Tuning a nanobody against a ribosomal subunit interface protein

The target is a ribosomal subunit interface protein from Bacteria division TA06, or possibly one domain of it. The site lies on its helices and nearby loops and strands.

Target sequence: MKINITARHFDLTSALKEYIEETLTKLERFSNHLIEAHVILEKEGYRHIAEMVLHVNRSTLMAKEESDDMYMAADRAAEKLEKQIKRYEERLKDERHRAGSRNKETQGRR

Starting nanobody: QVQLQESGGGLVQAGGSLRLSCAASGSISANSAMGWYRQAPGKQREFVAISYRRRTALAGSVKGRFTISRDNAKNTVYLQMNSLEPEDTAVYYCNVDQGFEDYWGQGTQVTVSA

Here is the predicted structure of the unmutated complex.
């Protein structure tokens, strides 16, 4: 999956960049339909905001979290994305199940 | 307000191993990001590894050879360096990032001879 990170009002460190990239790359263990993630990090005093928009095959998933620590904001956003990815994959599994049943039914009556 | 004490550097032959330690003292949050950077002569300081909570990240050039670990009870981070190469020769710096402010150690020299 392609990952794009934009930092607003602060300089993105290599440590934070690599941490977020590794965290998001591990989401691929839950789906092979992940295309691209856009990460917007914003710092406003002690408020740290991580917004993540994840483009998947037929949908877009999003999480936005705030913390007094940018690493925590990113972790929380990624955790929310993980739950959404699992739900997306269950929906795809159900669609394949229904499509498979229709195909079997059609094939046996043709 | 955070003080960092690095140790474990030295001279080692290529293929050898070293373990760096960095103990943090002072007003440190249990959730601070702790990690390592390095700077070779004539080069820019570069990221090596980071540990935050239950997760870690390593620079691509050291993946598979280096491991980062952390003992939160001692506020200490470790860098296990295996299969060392001459190009790993650098001053290694400990870093603690607490969001709005970060802290650096004095550095410990690692020299890998051919």
């Amino acid at each position: 999956m392609k990952i794009n990170i934009t930092a607003r009002h602060f300089d993105l460190t290599s440590a934070l960049k690599e941490y977020i990239e590794e965290t998001l790359t591990k989401l691929e263990r839950f789906s092979n339909h992940l295309i691209e993630a856009h990460v917007i990090l914003e710092k406003e005093g002690y408020r740290h905001i991580a917004e993540m928009v994840l483009h998947v095959n037929r949908s877009t998933l999003m999480a936005k979290e705030e913390s007094d620590d940018m690493y925590m904001a990113a972790d929380r956003a990624a955790e929310k994305l993980e739950k959404q990815i699992k739900r997306y994959e269950e929906r795809l599994k159900d669609e394949r199940h229904r499509a498979g049943s229709r195909n079997k039914e059609t094939q046996g009556r043709r | 307000q955070v003080q960092l004490q690095e140790s474990g550097g030295g001279l080692v032959q290529a293929g050898g191993s070293l373990r760096l330690s960095c103990a943090a003292s002072g007003s440190i949050s249990a959730n601070s990001a702790m990690g390592w950077y390095r700077q070779a002569p004539g080069k820019q300081r570069e990221f090596v590894a980071i540990s935050y909570r239950r997760r870690t990240a390593l620079a691509g050039s050291v993946k598979g050879r280096f491991t980062i670990s952390r003992d939160n009870a001692k506020n200490t981070v470790y860098l296990q360096m295996n299969s060392l190469e001459p190009e790993d020769t650098a001053v290694y710096y400990c870093n603690v990032d607490q969001g709005f402010e970060d802290y650096w150690g004095q550095g410990t020299q690692v020299t890998v001879s051919a």

Numbering runs sequentially along each chain, not by an antibody scheme. Mutations are always in the binder, whose variable loops are CDR1, CDR2 and CDR3. Each variant is built on and compared with the baseline, the best design so far. All structures and outcomes here come from computational prediction, not from measurement.

1. Is A57L/D102E likely to gain or lose affinity for the target? Prediction: a large gain. In CDR2, leucine keeps alanine's contact with target E22 and also reaches Y19. In CDR3, D102 has no steady partner, whereas the longer glutamate lies against target T13 and S14, hydrogen bonding to the latter's side chain and backbone. Extra reach plausibly helps, though neither mutation can be credited alone. Both enter the baseline.

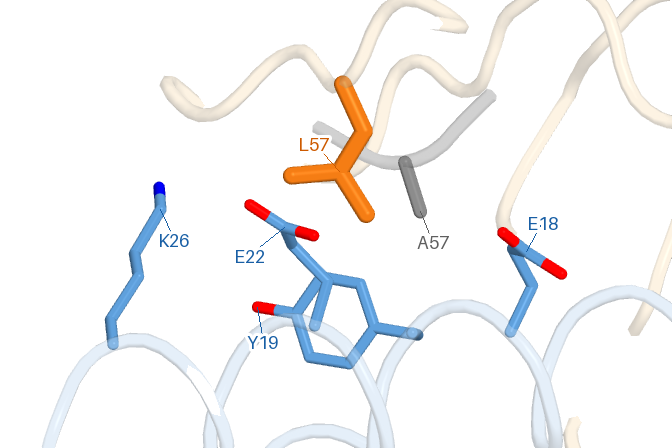
A57L, with the old side chain in gray, the new one in orange, and target E18, Y19, E22 and K26 in blue. Each close-up shows one of several predicted models, with close polar atoms joined by dashes; the text follows the consensus of the predictions, so the two can differ.

2. Would R55K/G99R/F100L be a gain or a loss for binding? Prediction: a gain. In CDR2, lysine keeps the salt bridge to target D75 without arginine's close approach to the positively charged K26. In CDR3, leucine retains phenylalanine's contacts with target F10 and K43 and adds M70, while R99 finds no steady partner. Less repulsion or a better nonpolar fit could explain the result. All three mutations carry forward.

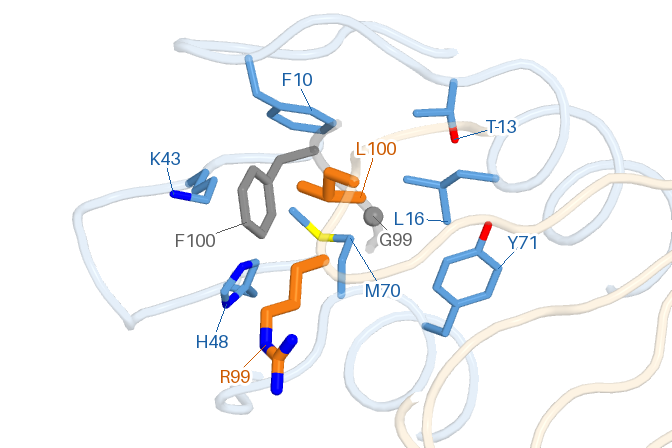
F100L and G99R, shown with target F10, K43, M70 and their neighbors.

3. Should S32A/R54E be labelled gain, loss or neutral? Prediction: neutral. Neither position 32 in CDR1 nor 54 in CDR2 steadily touches the target, before or after, which may be why even a charge reversal is tolerated. The baseline stays.

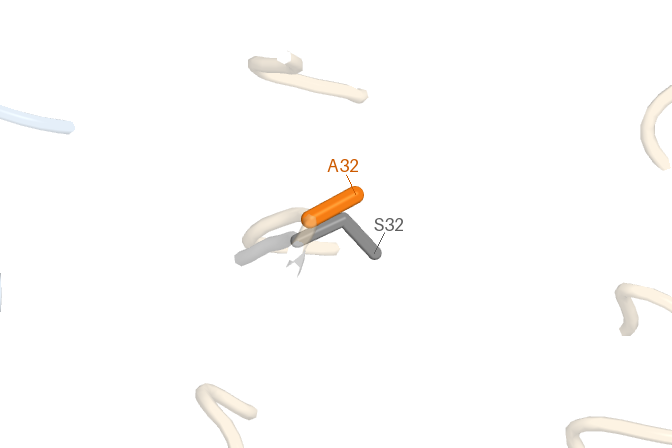
S32A, with no target residue near enough to draw.

4. Quick check on A33W/E102Y: gain, loss or wash? Prediction: a large loss. In CDR1, tryptophan adds target Y19 to alanine's contact with Y71. Tyrosine trades glutamate's hydrogen bonds to the target backbone at S14 and A15 for bonding at D11. The binder shifts, perhaps to accommodate the bulk, and its framework residue Y37 loses hold of target S14 and E18.

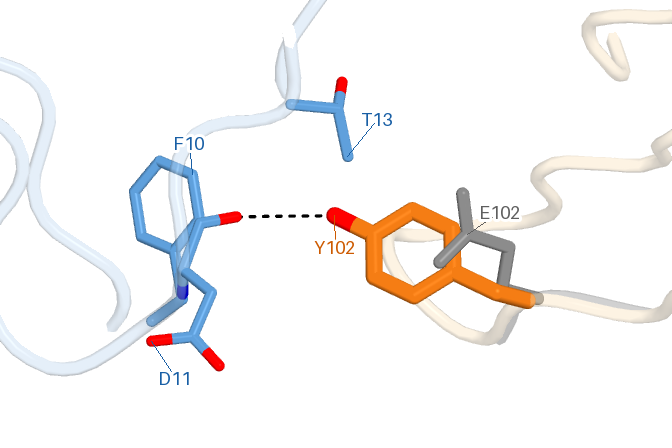
E102Y near target F10, D11 and T13, with the old binder laid onto the new pose.

5. What happens to binding with Y52R/N95R? Prediction: it gets much weaker. In the baseline, CDR2's Y52 sits against target Y19, D69 and Y71 and hydrogen bonds to D69 and the M72 backbone. CDR3's N95 only grazes target A15. Long, charged arginines may fit poorly here, but the variant cannot be placed reliably, so its contacts are unknown.

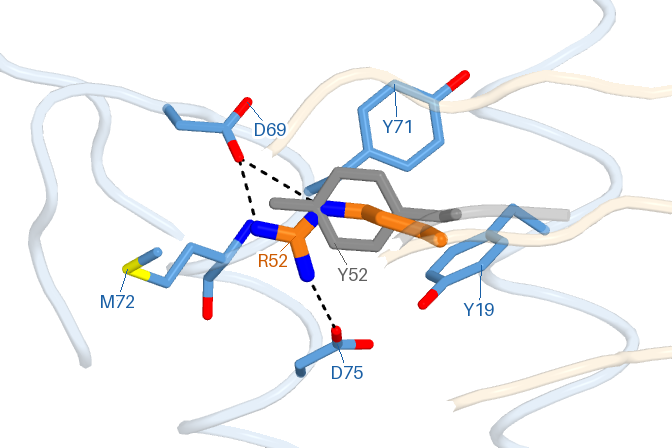
Y52R among target Y19, D69, Y71, M72 and D75.

6. Is Y52H/D97E likely to raise or lower affinity? Prediction: lower it sharply. Histidine keeps the hydrogen bond to target D69 and the contact with Y71, but loses Y19 and the M72 backbone. In CDR3, glutamate preserves D97's hydrogen bonds to target T13 and Y71 while giving up contact with A15. Similar chemistry seems insufficient when side-chain dimensions change.

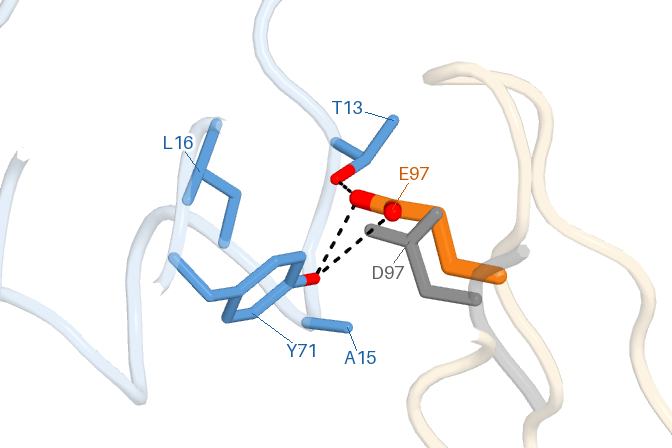
D97E beside target T13, A15, L16 and Y71.

7. Would Y52V/D97T/E102N help or hurt binding? Prediction: it hurts badly. All three original side chains hydrogen bond to the target. Valine's cannot, and threonine and asparagine offer different geometry without the negative charge. Disruption of that network is a reasonable guess, though there is no dependable model of the complex to confirm it.

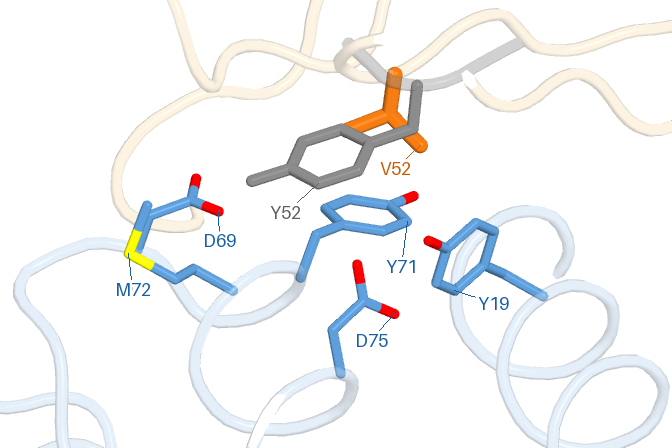
Y52V with target Y19, D69, Y71, M72 and D75.

8. Does I50M/L57W/D97V count as gain, loss or neutral? Prediction: a large loss. Baseline I50, in CDR2, rests on target A15 and Y19, and L57 lies along target Y19, E22 and K26. The variant reshapes this packing and removes the carboxylate through which D97 bonds to the target. Either could matter, and the binder finds no convincing position.

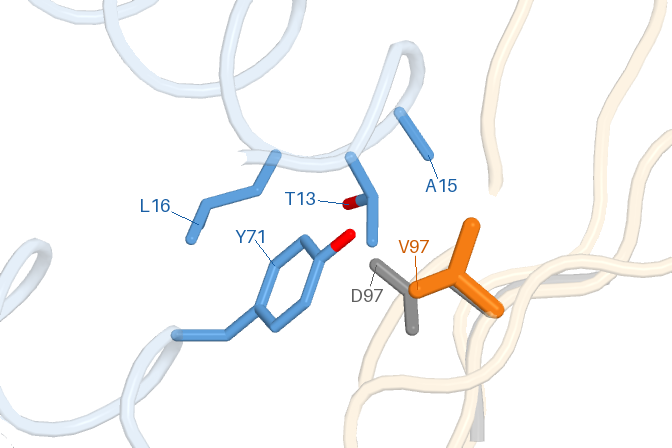
D97V near target T13, A15, L16 and Y71, with the variant laid onto the earlier design's pose.

9. Gain, loss or wash for D97N/L100Y/E102H? Prediction: a heavy loss. CDR3 gives up acidic groups around target T13 to A15, at the start of a helix, where negative charge is often favorable. It also gains a larger ring where leucine meets target F10 and M70. The modelled placement is too uncertain to show which change matters.

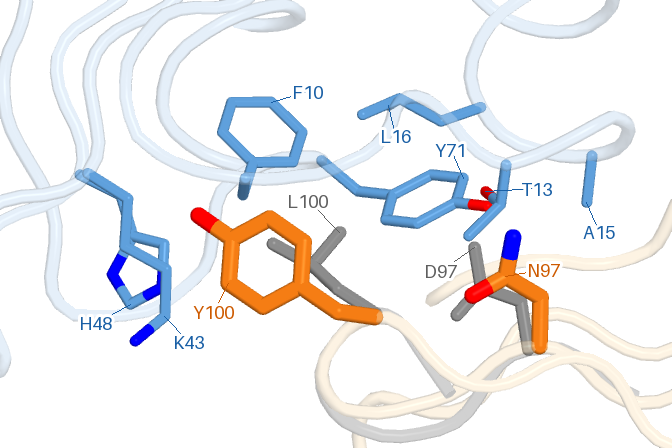
L100Y and D97N near target F10, T13, K43 and Y71, with the variant laid onto the earlier design's pose.

10. What happens if we go with Y52N/E102Y? Prediction: binding weakens. Asparagine hydrogen bonds to target Y19 but loses tyrosine's contacts with D69, Y71 and M72. Binder Y102 again bonds to the target's D11 backbone instead of S14 and A15, and again the binder shifts. The new bonds apparently do not make up for the old ones.

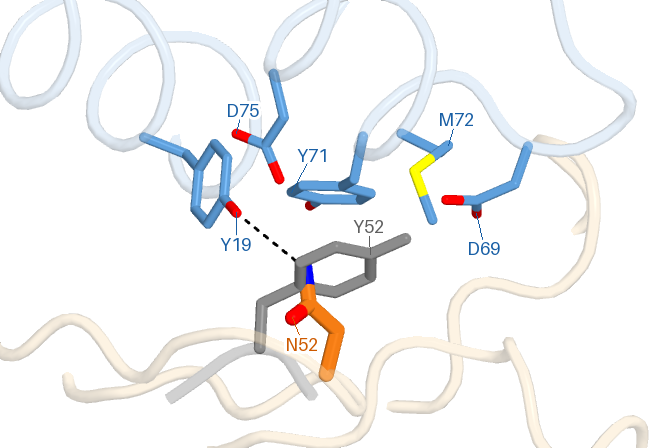
Y52N alongside target Y19, D69, Y71, M72 and D75.

11. Is K55Y/T56W/L57F likely to gain or lose affinity? Prediction: neither; affinity probably holds. Tyrosine lies against target Y19 and D75, giving up lysine's salt bridge and its hydrogen bond to T23. Phenylalanine keeps leucine's partners and adds target T23, while W56 makes no lasting contact. Added packing may offset the lost polar bonds. The baseline is unchanged.

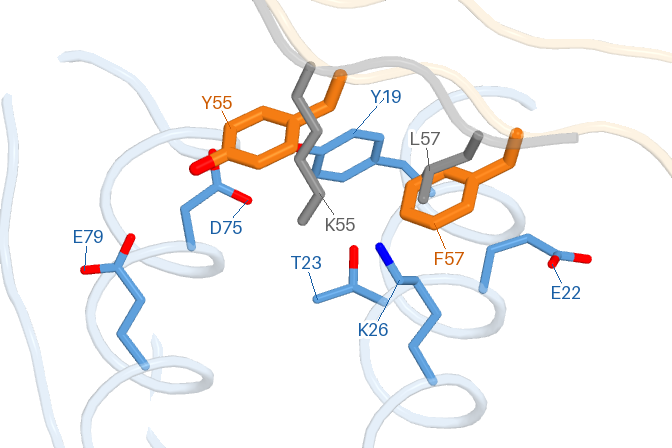
L57F and K55Y with target Y19, E22, T23, K26, D75 and E79.

12. Would Y52M/L58Q/L100F be a gain or a loss? Prediction: a large loss. Methionine touches target Y19, Y71 and M72 but lacks tyrosine's hydrogen bonds. The backbone of Q58 in CDR2 gains a bond to target K26, and F100 adds target H48 to leucine's contacts. Losing Y52 is a plausible cause, although this variant also undoes a mutation from variant 2.

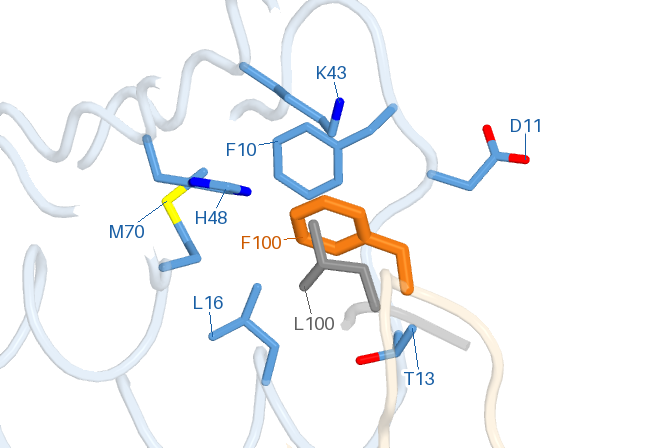
L100F amid target residues including F10, K43, H48 and M70.

13. Which label fits L58H/L100A: gain, loss or neutral? Prediction: loss. Position 58 only brushes target E22 with either side chain. Alanine at 100 loses leucine's packing against target F10, K43 and M70, and binder Y37 lets go of target S14 and E18. The shortened side chain at 100 looks the likelier cause.

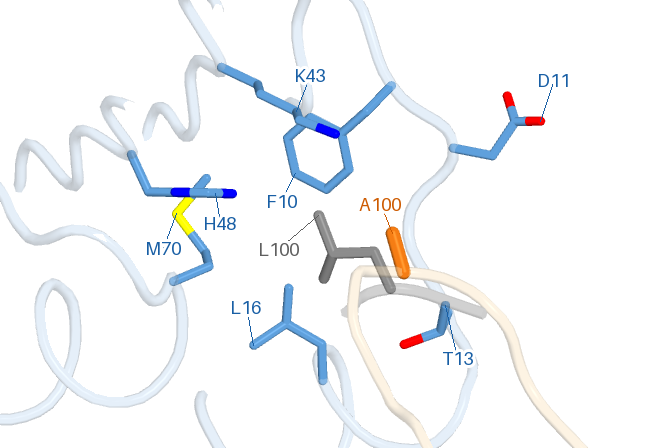
L100A with target F10, D11, T13, K43, M70 and nearby residues.

14. A quick check on L57D/E102L: gain, loss or wash? Prediction: a wash. Aspartate loses target Y19 and K26 and brings negative charge close to E18 and E22. Leucine at 102 touches target T13 but drops glutamate's bonds to the backbone. Binder Y37 and F47 pick up target A15, which might compensate, but the contacts do not really explain this tolerance. Neither mutation is kept.

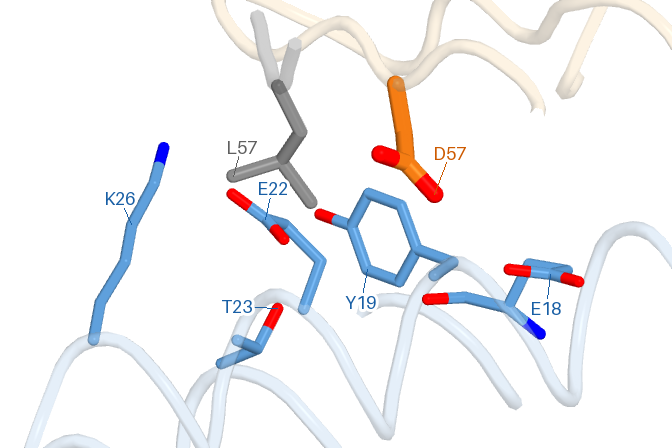
L57D facing target E18, Y19, E22, T23 and K26.

15. How does binding respond to A33Y/N95A/L100H? Prediction: it gets much weaker. A bulky ring replaces the alanine next to target Y71, a lightly engaged asparagine shrinks, and polar histidine replaces the leucine against target F10 and M70. Crowding and poorer nonpolar packing are possible reasons, but no trustworthy arrangement emerges to test them.

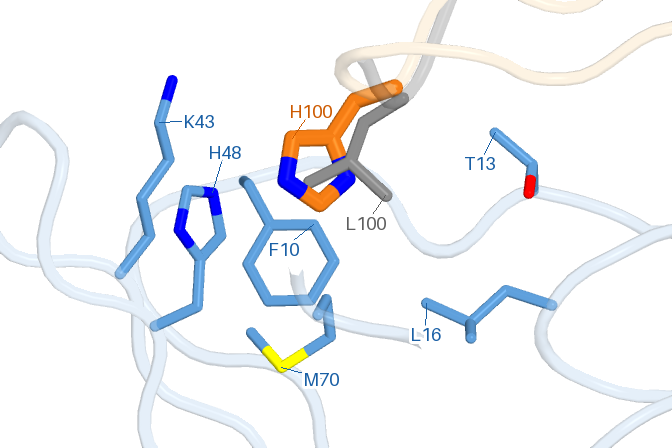
L100H near target F10, T13, L16, K43, H48 and M70.

16. Is affinity likely to rise or fall with I50Y/L57F? Prediction: it falls. Tyrosine exchanges isoleucine's contact with target A15 for E18 and bonds to the Y19 backbone, while phenylalanine lacks leucine's contact with K26. Binder Y52 also stops packing against target D69. Since L57F appears in a neutral variant, I50Y is the stronger suspect.

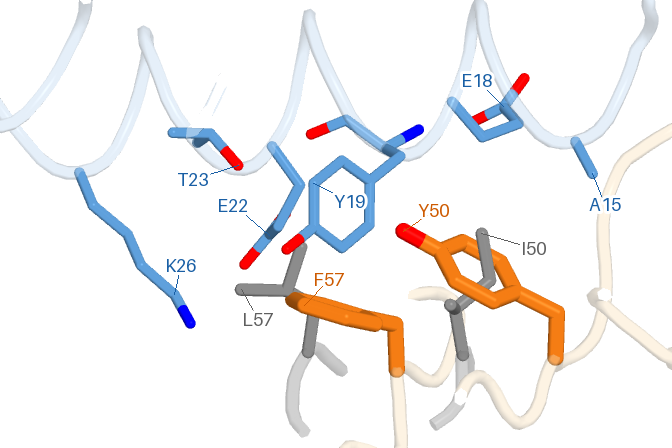
L57F and I50Y along target A15, E18, Y19, E22, T23 and K26.

17. Would A33M/I50Y/E102H be a gain or a loss for binding? Prediction: a loss. Methionine keeps target Y71 and adds A15, while Y50 again leaves target A15 for E18. Histidine touches target T13 without glutamate's bonds to the backbone. Larger residues at 33 and 50 may disturb the fit, as binder Y37 also loses its usual contacts.

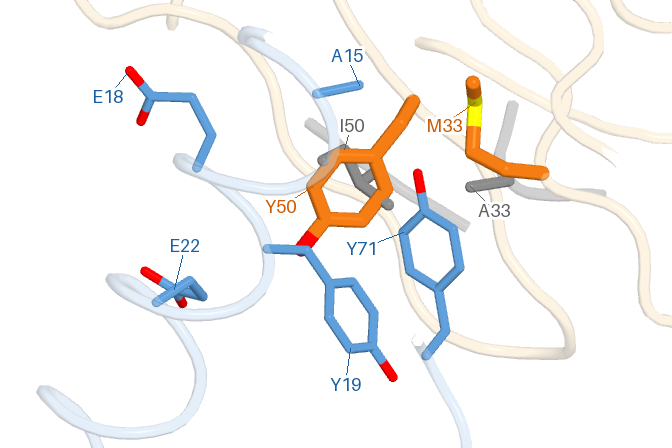
I50Y and A33M with target A15, E18, Y19, E22 and Y71.

18. Is I50F/L100P best called gain, loss or neutral? Prediction: a large loss. Phenylalanine puts a rigid ring where isoleucine meets target A15 and Y19. Proline lacks leucine's reach toward target F10 and M70 and restricts the CDR3 backbone. Either might spoil the fit, but the modelled complex is too uncertain to say.

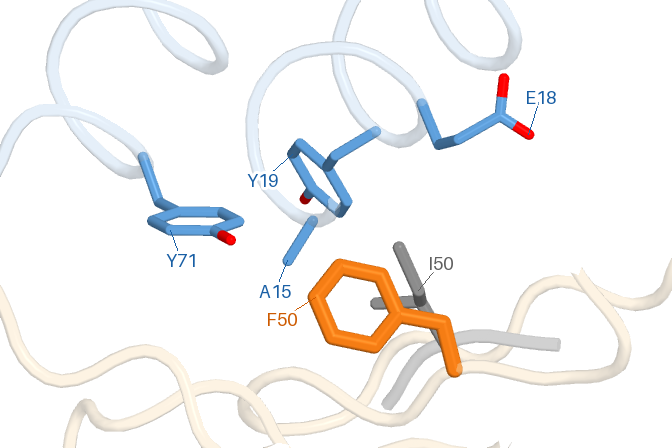
I50F beside target A15, E18, Y19 and Y71.

19. Gain, loss or wash for Y52F/K55L? Prediction: a large loss. Phenylalanine still contacts target Y19 and Y71, but without the hydroxyl it cannot bond to D69 or the M72 backbone. Leucine keeps target Y19 and loses the T23 hydrogen bond and D75 salt bridge. Variant 11 gives up those same lysine interactions without an overall penalty, which points toward the hydroxyl without isolating it.

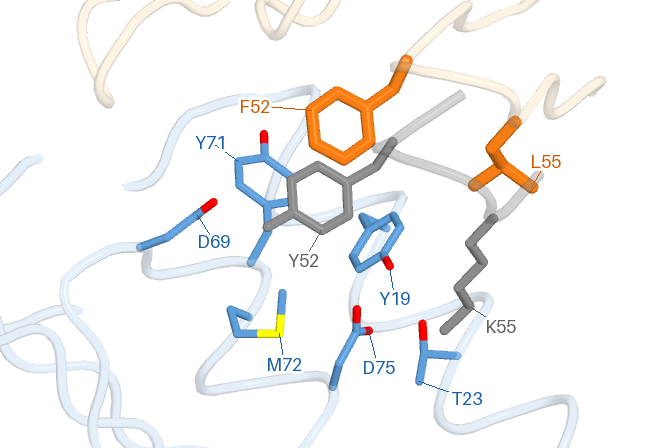
Y52F and K55L with target Y19, T23, D69, Y71, M72 and D75.

The best design overall is variant 2, carrying R55K/A57L/G99R/F100L/D102E. It is predicted to bind far better than the starting nanobody, and its interface is modelled with confidence.

Final sequence: QVQLQESGGGLVQAGGSLRLSCAASGSISANSAMGWYRQAPGKQREFVAISYRRKTLLAGSVKGRFTISRDNAKNTVYLQMNSLEPEDTAVYYCNVDQRLEEYWGQGTQVTVSA

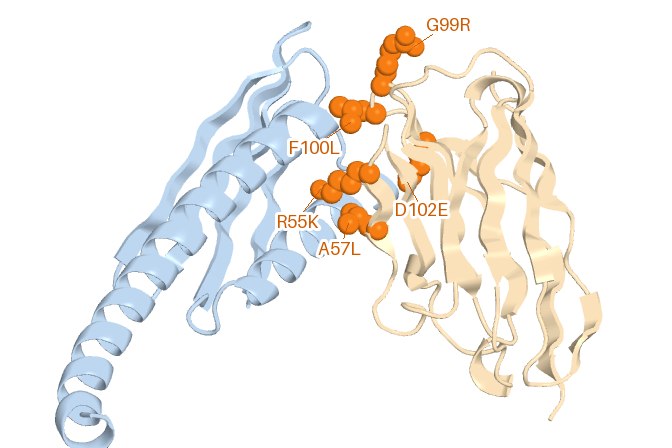
The whole final complex, with the target in pale blue, the binder in pale orange and side chains that differ from the start as orange spheres.

So what does this target want? The predictions favor tyrosine at binder position 52, with its ring against target Y19 and Y71 and its hydroxyl bonding to D69 and the M72 backbone. They also favor aspartate at 97, bonding to target T13 and Y71. Every variant that replaces either residue fares worse, even with a close chemical relative, though these replacements always come with other mutations.

Around that core, the predictions favor nonpolar side chains of modest size: alanine at 33 against target Y71, isoleucine at 50 against target A15 and Y19, and leucine at 100 against target F10, K43 and M70. Binder framework residues Y37, F47 and W104 add support around target S14 and E18.

Binder K55, L57 and E102 arrive with the predicted gains. They supply a salt bridge to target D75, packing along the helix bearing target Y19, and hydrogen bonds to the start of that helix. These positions look more flexible, since each is replaced in a variant that holds level.

The changes to avoid, on these predictions, are added bulk at 33 or 50, a tiny, polar or proline residue at 100, and anything that disturbs the fit and hydrogen bonding of Y52 and D97.